A nanobody against the trigger factor C-terminal domain-containing protein from the Parcubacteria group

The surface this nanobody covers is mostly helical: a hydrophobic patch where several helices meet, bordered by charged side chains and a short loop. The target is a trigger factor C-terminal domain-containing protein from the Parcubacteria group, and the sequence used may be just one domain of it. All structures and binding effects here are computed, and would need experiments to confirm them.

Target sequence: MSQKEVIQQFVDELIKQASLDDLPGELLDEQKKNLLAEVERRLGLAVARHLEGEDLDELSRLLETEDIETETLLEFFRSKVANFDELVKETLTKFATEFLQSFPAEIKV

Starting nanobody: EVQLVESGGGLVQPGGSLRLSCAASGRYFEEMIAGWFRQAPGKGRELVASITGIGRNTYYPDSVEGRFTISRDNAKRMVYLQMNSLRAEDTAVYYCAAARLGFLRGAKRYWGQGTQVTVSS

Co-folded model of the target and the binder:
Amino acid sequence: MSQKEVIQQFVDELIKQASLDDLPGELLDEQKKNLLAEVERRLGLAVARHLEGEDLDELSRLLETEDIETETLLEFFRSKVANFDELVKETLTKFATEFLQSFPAEIKV
Amino acid sequence: EVQLVESGGGLVQPGGSLRLSCAASGRYFEEMIAGWFRQAPGKGRELVASITGIGRNTYYPDSVEGRFTISRDNAKRMVYLQMNSLRAEDTAVYYCAAARLGFLRGAKRYWGQGTQVTVSS
Repeated sequence: MSQKEVIQQFVDELIKQASLDDLPGELLDEQKKNLLAEVERRLGLAVARHLEGEDLDELSRLLETEDIETETLLEFFRSKVANFDELVKETLTKFATEFLQSFPAEIKV
Repeated sequence: EVQLVESGGGLVQPGGSLRLSCAASGRYFEEMIAGWFRQAPGKGRELVASITGIGRNTYYPDSVEGRFTISRDNAKRMVYLQMNSLRAEDTAVYYCAAARLGFLRGAKRYWGQGTQVTVSS
């Protein structure tokens, strides 16, 4: 399963746990899109905090290629973050906790 | 989405100083990696400074280290490049750039229009 599929599955599960999966189709699509964007932003920030000095130069060179492959970017991140899989897991766990706690108890069902 | 506008370029004598400014608009600027690139005639575009969104980490290539300083003000949505001890070799169009890491979605980069810096007697 790709990392993209893992993140999509994570978002789908959050929607279900928040009892948002019965929204009308257009509203549900909008909510999924917003959640996915926020999850990707949080993961990007978490990784960015591990980049220093020459890492920024290397990243800038990679970004000069308009068609950078996702696997190339993942390999770069894995090389710079000592416990990359744990960072991803912790970031997703924190996001889920904060998201679900933003609902009143009666709504969370 | 993000728009970047440079200002502050011009003509300056060797050994002089110049300060470039970049005004940013759009969402999440404070989370983006920002930088300055330059392109001299007949040459490729090269990075001359970069700075993380919170401004804690900077990078400079050897050609400008010690002479150029990047900074940012997230409240004002500004990025700056202070250029000191300028040399003829610094003559180029300078571009402000910003990048958002989309993690697995790749990255999105934004460019300004460029501002000319000319170092000449």

Residues are numbered sequentially along each chain, without an antibody numbering scheme. At the start, the binder's CDR3 lies in the hydrophobic patch, CDR2 covers the target's L51 to D57, and CDR1 sits by the target's E38, R41 and L45. Every mutation is in the binder, and each mutant is built on the best design so far and compared with it.

The first mutant combines N57G and L104I. N57 in CDR2 hydrogen-bonds to the backbone of target L51, while L104 in CDR3 rests against the target's Q3, K4, I7, T70 and L74. The mutant is predicted to bind more loosely than the starting design, and no reliable bound structure emerges. Glycine cannot make a side-chain hydrogen bond, and isoleucine branches closer to the backbone than leucine, so either could be responsible.

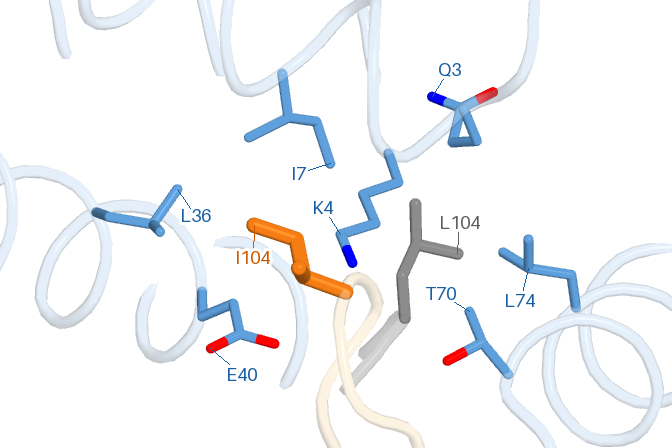
L104I near target K4, I7, T70 and L74, with the old side chain gray, the new one orange and target residues blue. The close-ups each come from a single predicted structure, whose polar contacts are dashed; the discussion ignores those that don't recur across predictions.

G102R and R105L are both in CDR3, where G102 grazes target E40 and R105 lies against it. My read of the prediction is a large gain in affinity, and both mutations are carried forward. R102 still only grazes E40, and L105 rests where the arginine did. Elsewhere, binder N57 picks up target E52 and binder F103 loses E40. These small shifts do not explain the gain, and this mutant cannot divide the credit.

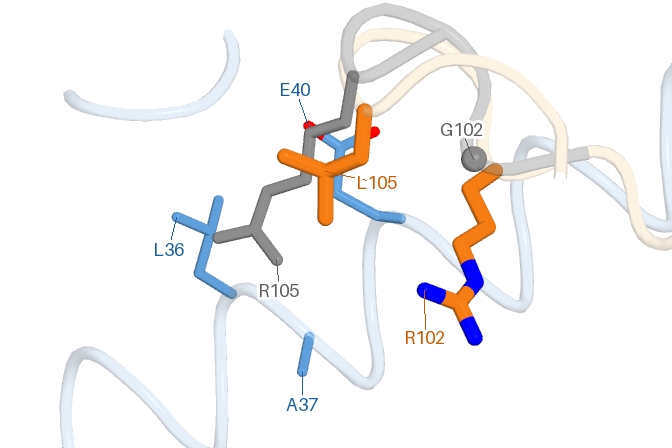
R105L and G102R beside target L36, A37 and E40.

Y59R replaces the CDR2 tyrosine that lies across target G53, E54, L56 and D57. This variant is expected to bind far less tightly than the best design so far, and it cannot be placed on the target with confidence. Arginine might seem suited to the acidic neighbours, but the site probably needs a flat ring over the loop and L56 more than a complementary charge.

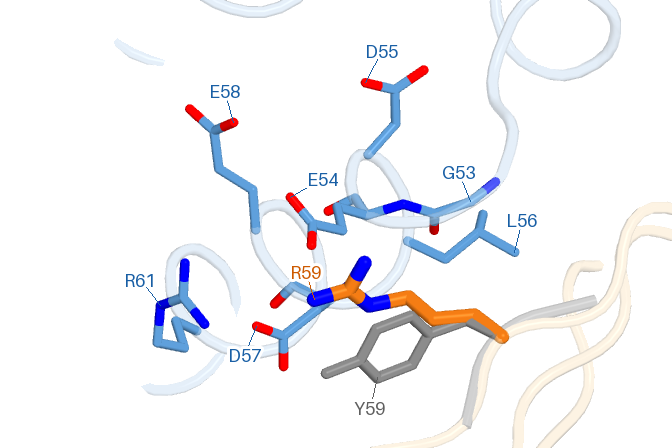
Y59R laid onto the earlier design's pose, with target G53, E54, L56 and D57.

Next come N57F and L105S. N57 bonds to the backbone of target L51 and touches E52, and L105 leans on target E40. In the model, the mutant associates far less readily, with no dependable pose. Phenylalanine gives up the hydrogen bond and adds bulk, while serine removes nonpolar surface; their effects cannot be separated.

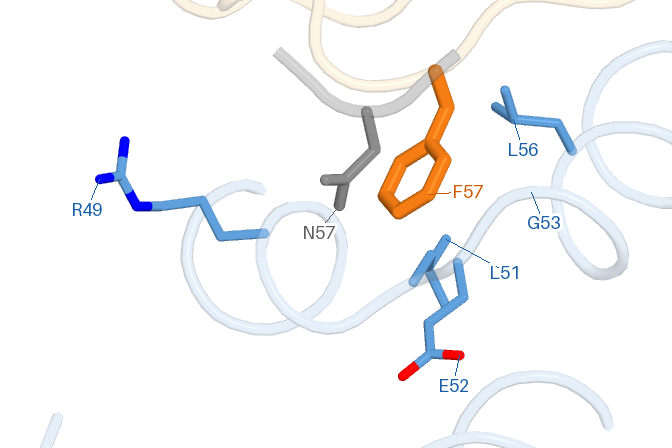
N57F near target R49, L51, E52 and G53.

T52I and L101W enlarge two contact residues. T52 in CDR2 touches target L56, and L101 in CDR3 sits among target G44, A48, L59 and F77. Predicted binding is far looser, again without a trustworthy bound structure. Tryptophan may be too large for the space beside the helix, though isoleucine could also crowd L56.

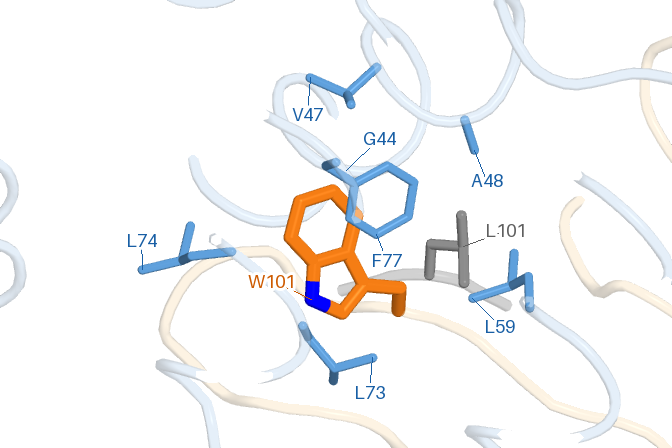
L101W among target G44, A48, L59 and F77.

A99D changes a CDR3 alanine that only brushes target L63. The computed result is a gain in affinity, and D99 is kept. The aspartate makes fuller contact with L63, and binder E31 settles against target R41. Meanwhile the binder's I54, L101 and F103 lose the target's L45, G44 and V88, respectively. Aspartate is no natural partner for leucine, so an effect on the shape of CDR3 is plausible, but the contacts do not establish it.

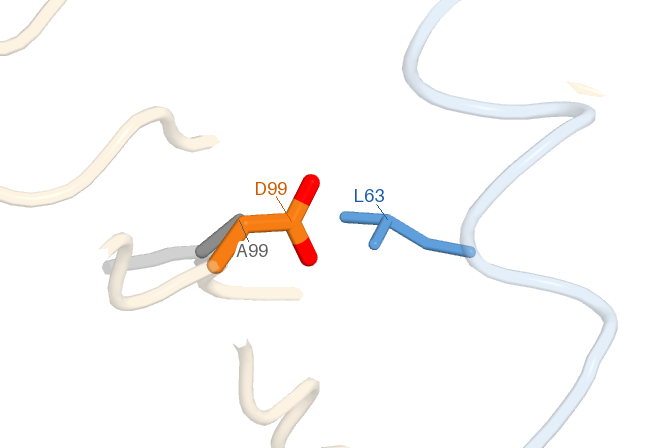
A99D beside target L63.

I54D in CDR2 and R100E in CDR3 alter residues that have no steady target contact at this stage. The variant is expected to bind more tightly than the best design so far, and both mutations are retained. D54 just reaches target R49, while E100 makes no lasting contact. Binder I33 gains target A48, L101 regains G44, and F103 trades L74 for E40; E31 loses some packing against R41. An acid near R49 may help, though neither mutation is tested alone.

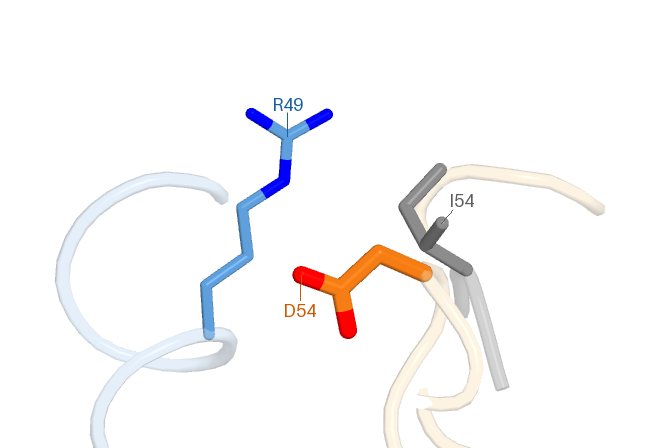
I54D near target R49.

F103I and L105F move an aromatic ring along CDR3. F103 sits among target I7, E40, L43, V47, F77 and F84, while L105 touches E40. The modelled mutant associates far less readily. I103 reaches only L43, L74 and F77, whereas F105 spreads over K4, L36 and E40. Binder L101 also loses G44 and A48, and L104 packs less against T70. Added contact at the edge apparently cannot make up for a poorly filled pocket.

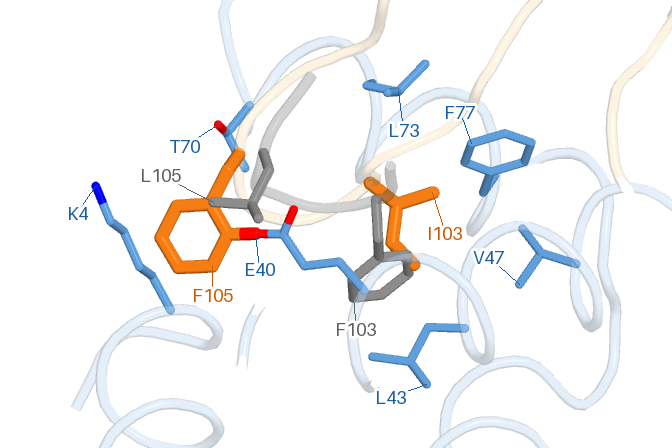
F103I and L105F with target K4, E40, L43, V47 and F77.

Y59L and L105W change the tyrosine covering target G53, E54, L56 and D57 and the leucine beside target E40. Binding is predicted to be far looser than for the best design so far. L59 no longer reaches E54. W105 touches K4, I7, L36 and E40, but binder F103 and L104 both lose E40, including the backbone hydrogen bond from L104. The tryptophan may displace its neighbours, and the missing ring at 59 may add to the cost.

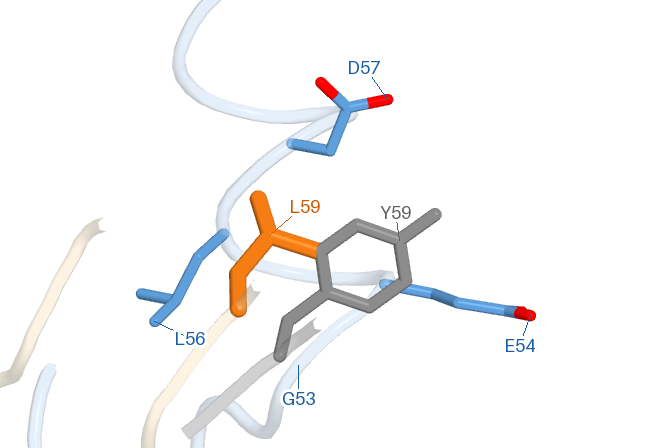
Y59L with target G53, E54, L56 and D57.

I33S and F103K replace two hydrophobic residues: I33 in CDR1, against target A48 and L56, and F103 in its pocket by target L43, V47 and F77. My read of the prediction is a large loss in affinity. No convincing complex is found. Burying a lysine charge is probably costly, and serine would also leave A48 and L56 less covered.

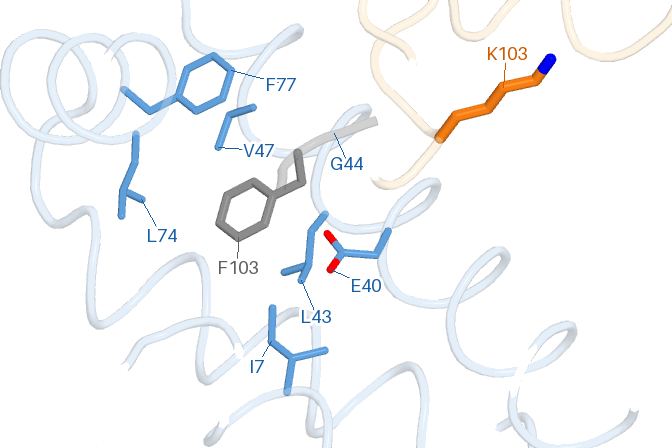
F103K laid onto the earlier design's pose, among target I7, L43, V47 and F77.

Y28N and A107S act at the margins. Y28 in CDR1 lies against target R41, and A107 in CDR3 skims target L63 and L73. The variant is expected to bind less tightly. Both new residues keep the same partners, so the contacts leave the loss unexplained.

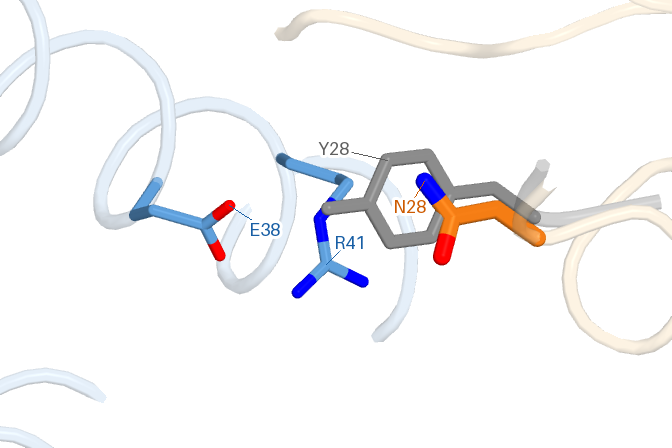
Y28N near target E38 and R41.

T58L changes a CDR2 residue in glancing contact with target G53 and L56. The modelled mutant associates about as readily as the best design so far and is not kept. Leucine makes the same faint contacts, and binder N57 adds packing against target L51. This side chain probably contributes little to the interface.

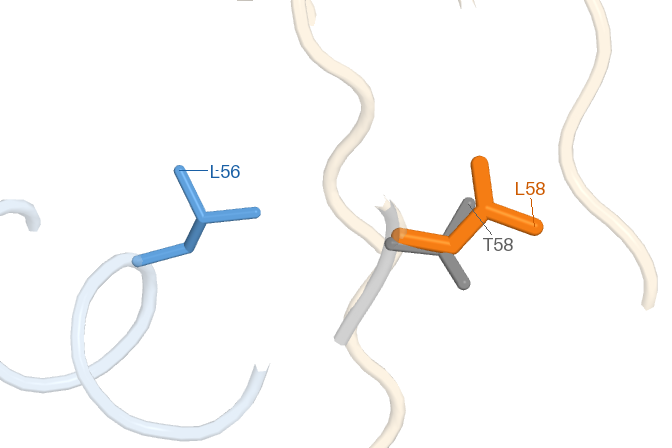
T58L near target L56.

F103I returns, now with L104N. F103 fills the pocket around target L43, V47 and F77, and L104 touches target Q3, K4, I7, E40, T70 and L74, with backbone hydrogen bonds to E40 and T70. Predicted binding is looser. I103 stays in the pocket but misses I7, and N104 keeps only K4 and E40. New hydrogen bonds, from both mutated residues to E40 and from binder Y28 to R41, apparently do not repay the lost hydrophobic contact.

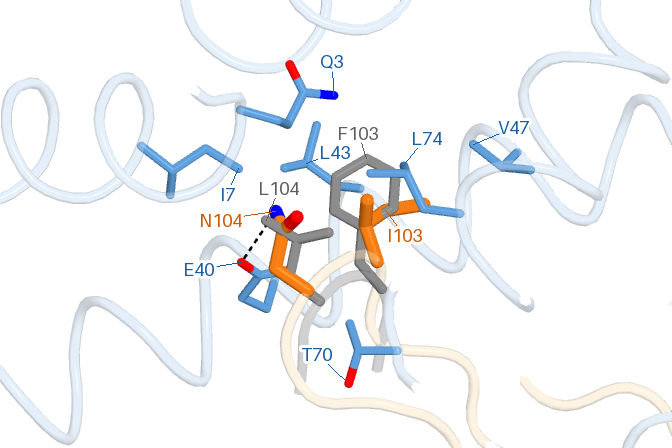
F103I and L104N with target I7, E40, L43, V47, T70 and L74.

Y28E and L101Y change the tyrosine against target R41 and the leucine among target G44, A48, L59 and F77. The computed affinity shows no real difference, and neither is adopted. E28 still touches R41, and Y101 keeps G44 and F77 while exchanging A48 and L59 for V47 and L73. Binder F103 shifts from F77 toward G44 and L74, E31 loses its salt bridge to R41, L104 loses its hydrogen bond to T70, and binder R27 comes near the like-charged R41. The pocket seems able to take a tyrosine, although gains and losses may be cancelling.

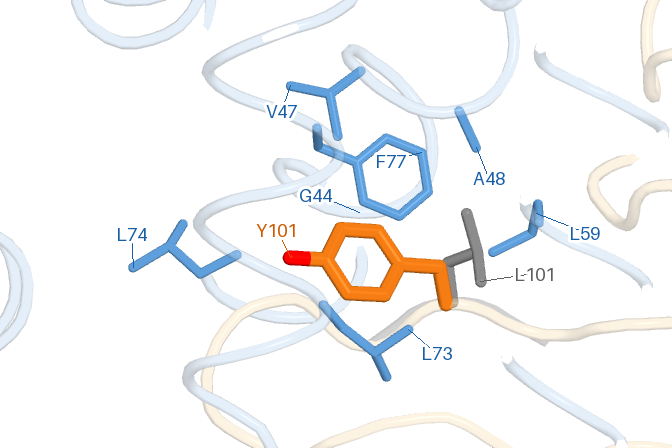
L101Y among target G44, V47, L73 and F77.

Y59F and L104F put phenylalanine in place of the tyrosine over target G53 to D57 and the leucine between target I7 and T70. This variant is expected to bind about as well as the best design so far, which stays unchanged. F59 keeps all the tyrosine's partners, suggesting that the hydroxyl is dispensable. F104 holds Q3, K4, I7, L74 and the backbone bond to E40, but loses T70. Binder F103 gives up packing on I7 and E40, while new hydrogen bonds join it to E40 and binder Y28 to E38.

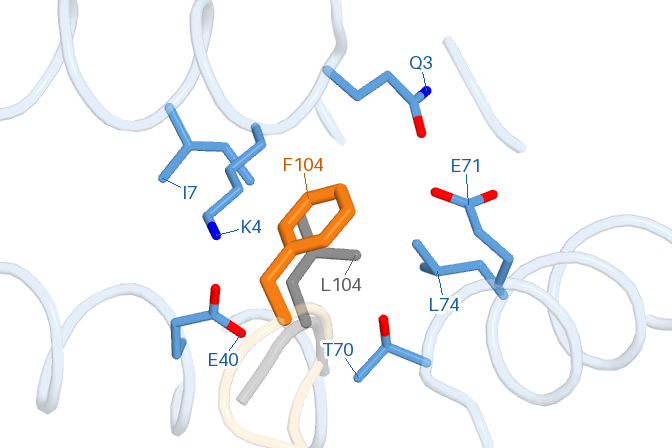
L104F with target Q3, K4, I7, T70 and L74.

R102G restores the original glycine where arginine grazes target E40. In the model it associates less readily, so arginine stays. G102 brushes E40, L73 and F77. Binder F103 shifts toward L74 and V88, and L104 loses Q3 and L74. This single mutation shows that R102 is favored in the present background, perhaps because flexible glycine holds the loop less firmly.

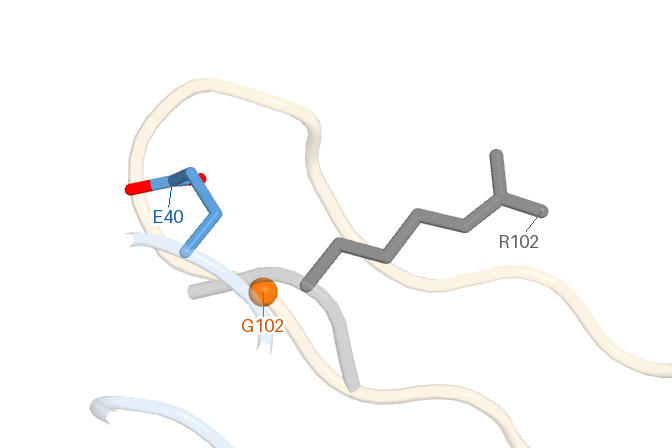
R102G beside target E40.

The best design overall carries I54D, A99D, R100E, G102R and R105L. It is predicted to bind far more tightly than the start, with a confidently modelled interface.

Final nanobody: EVQLVESGGGLVQPGGSLRLSCAASGRYFEEMIAGWFRQAPGKGRELVASITGDGRNTYYPDSVEGRFTISRDNAKRMVYLQMNSLRAEDTAVYYCAADELRFLLGAKRYWGQGTQVTVSS

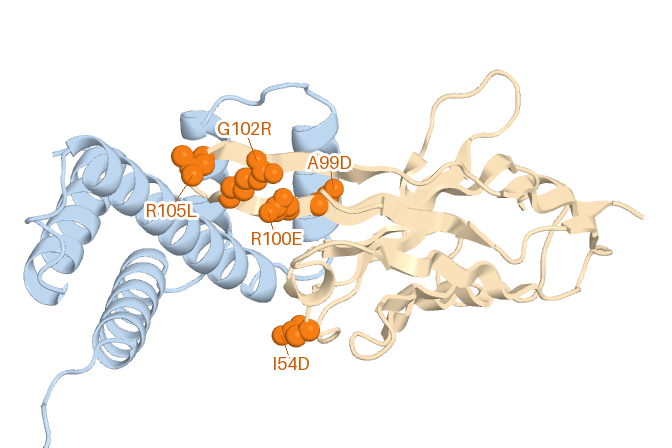
The final complex, with the target pale blue, the binder pale orange and side chains that differ from the start as orange spheres.

The predictions favor a hydrophobic CDR3 core: phenylalanine at binder 103 among target I7, L43, V47, F77 and F84, flanked by leucines at 101 and 104. Tyrosine at 101 and phenylalanine at 104 appear tolerated. They also favor an aromatic ring at binder 59 over target G53 to D57, N57 bonding to the target backbone, I33 against A48 and L56, and Y28 and E31 by R41. The predicted gains come from the periphery: D99 and R102, each supported by a single mutation, and L105, D54 and E100, introduced only in pairs. Arginine at 59 and glycine at 102 are disfavored on their own. On the weaker evidence of paired mutations, avoid smaller or charged residues at 103, isoleucine or asparagine at 104, tryptophan at 101, large rings or serine at 105, and replacing N57.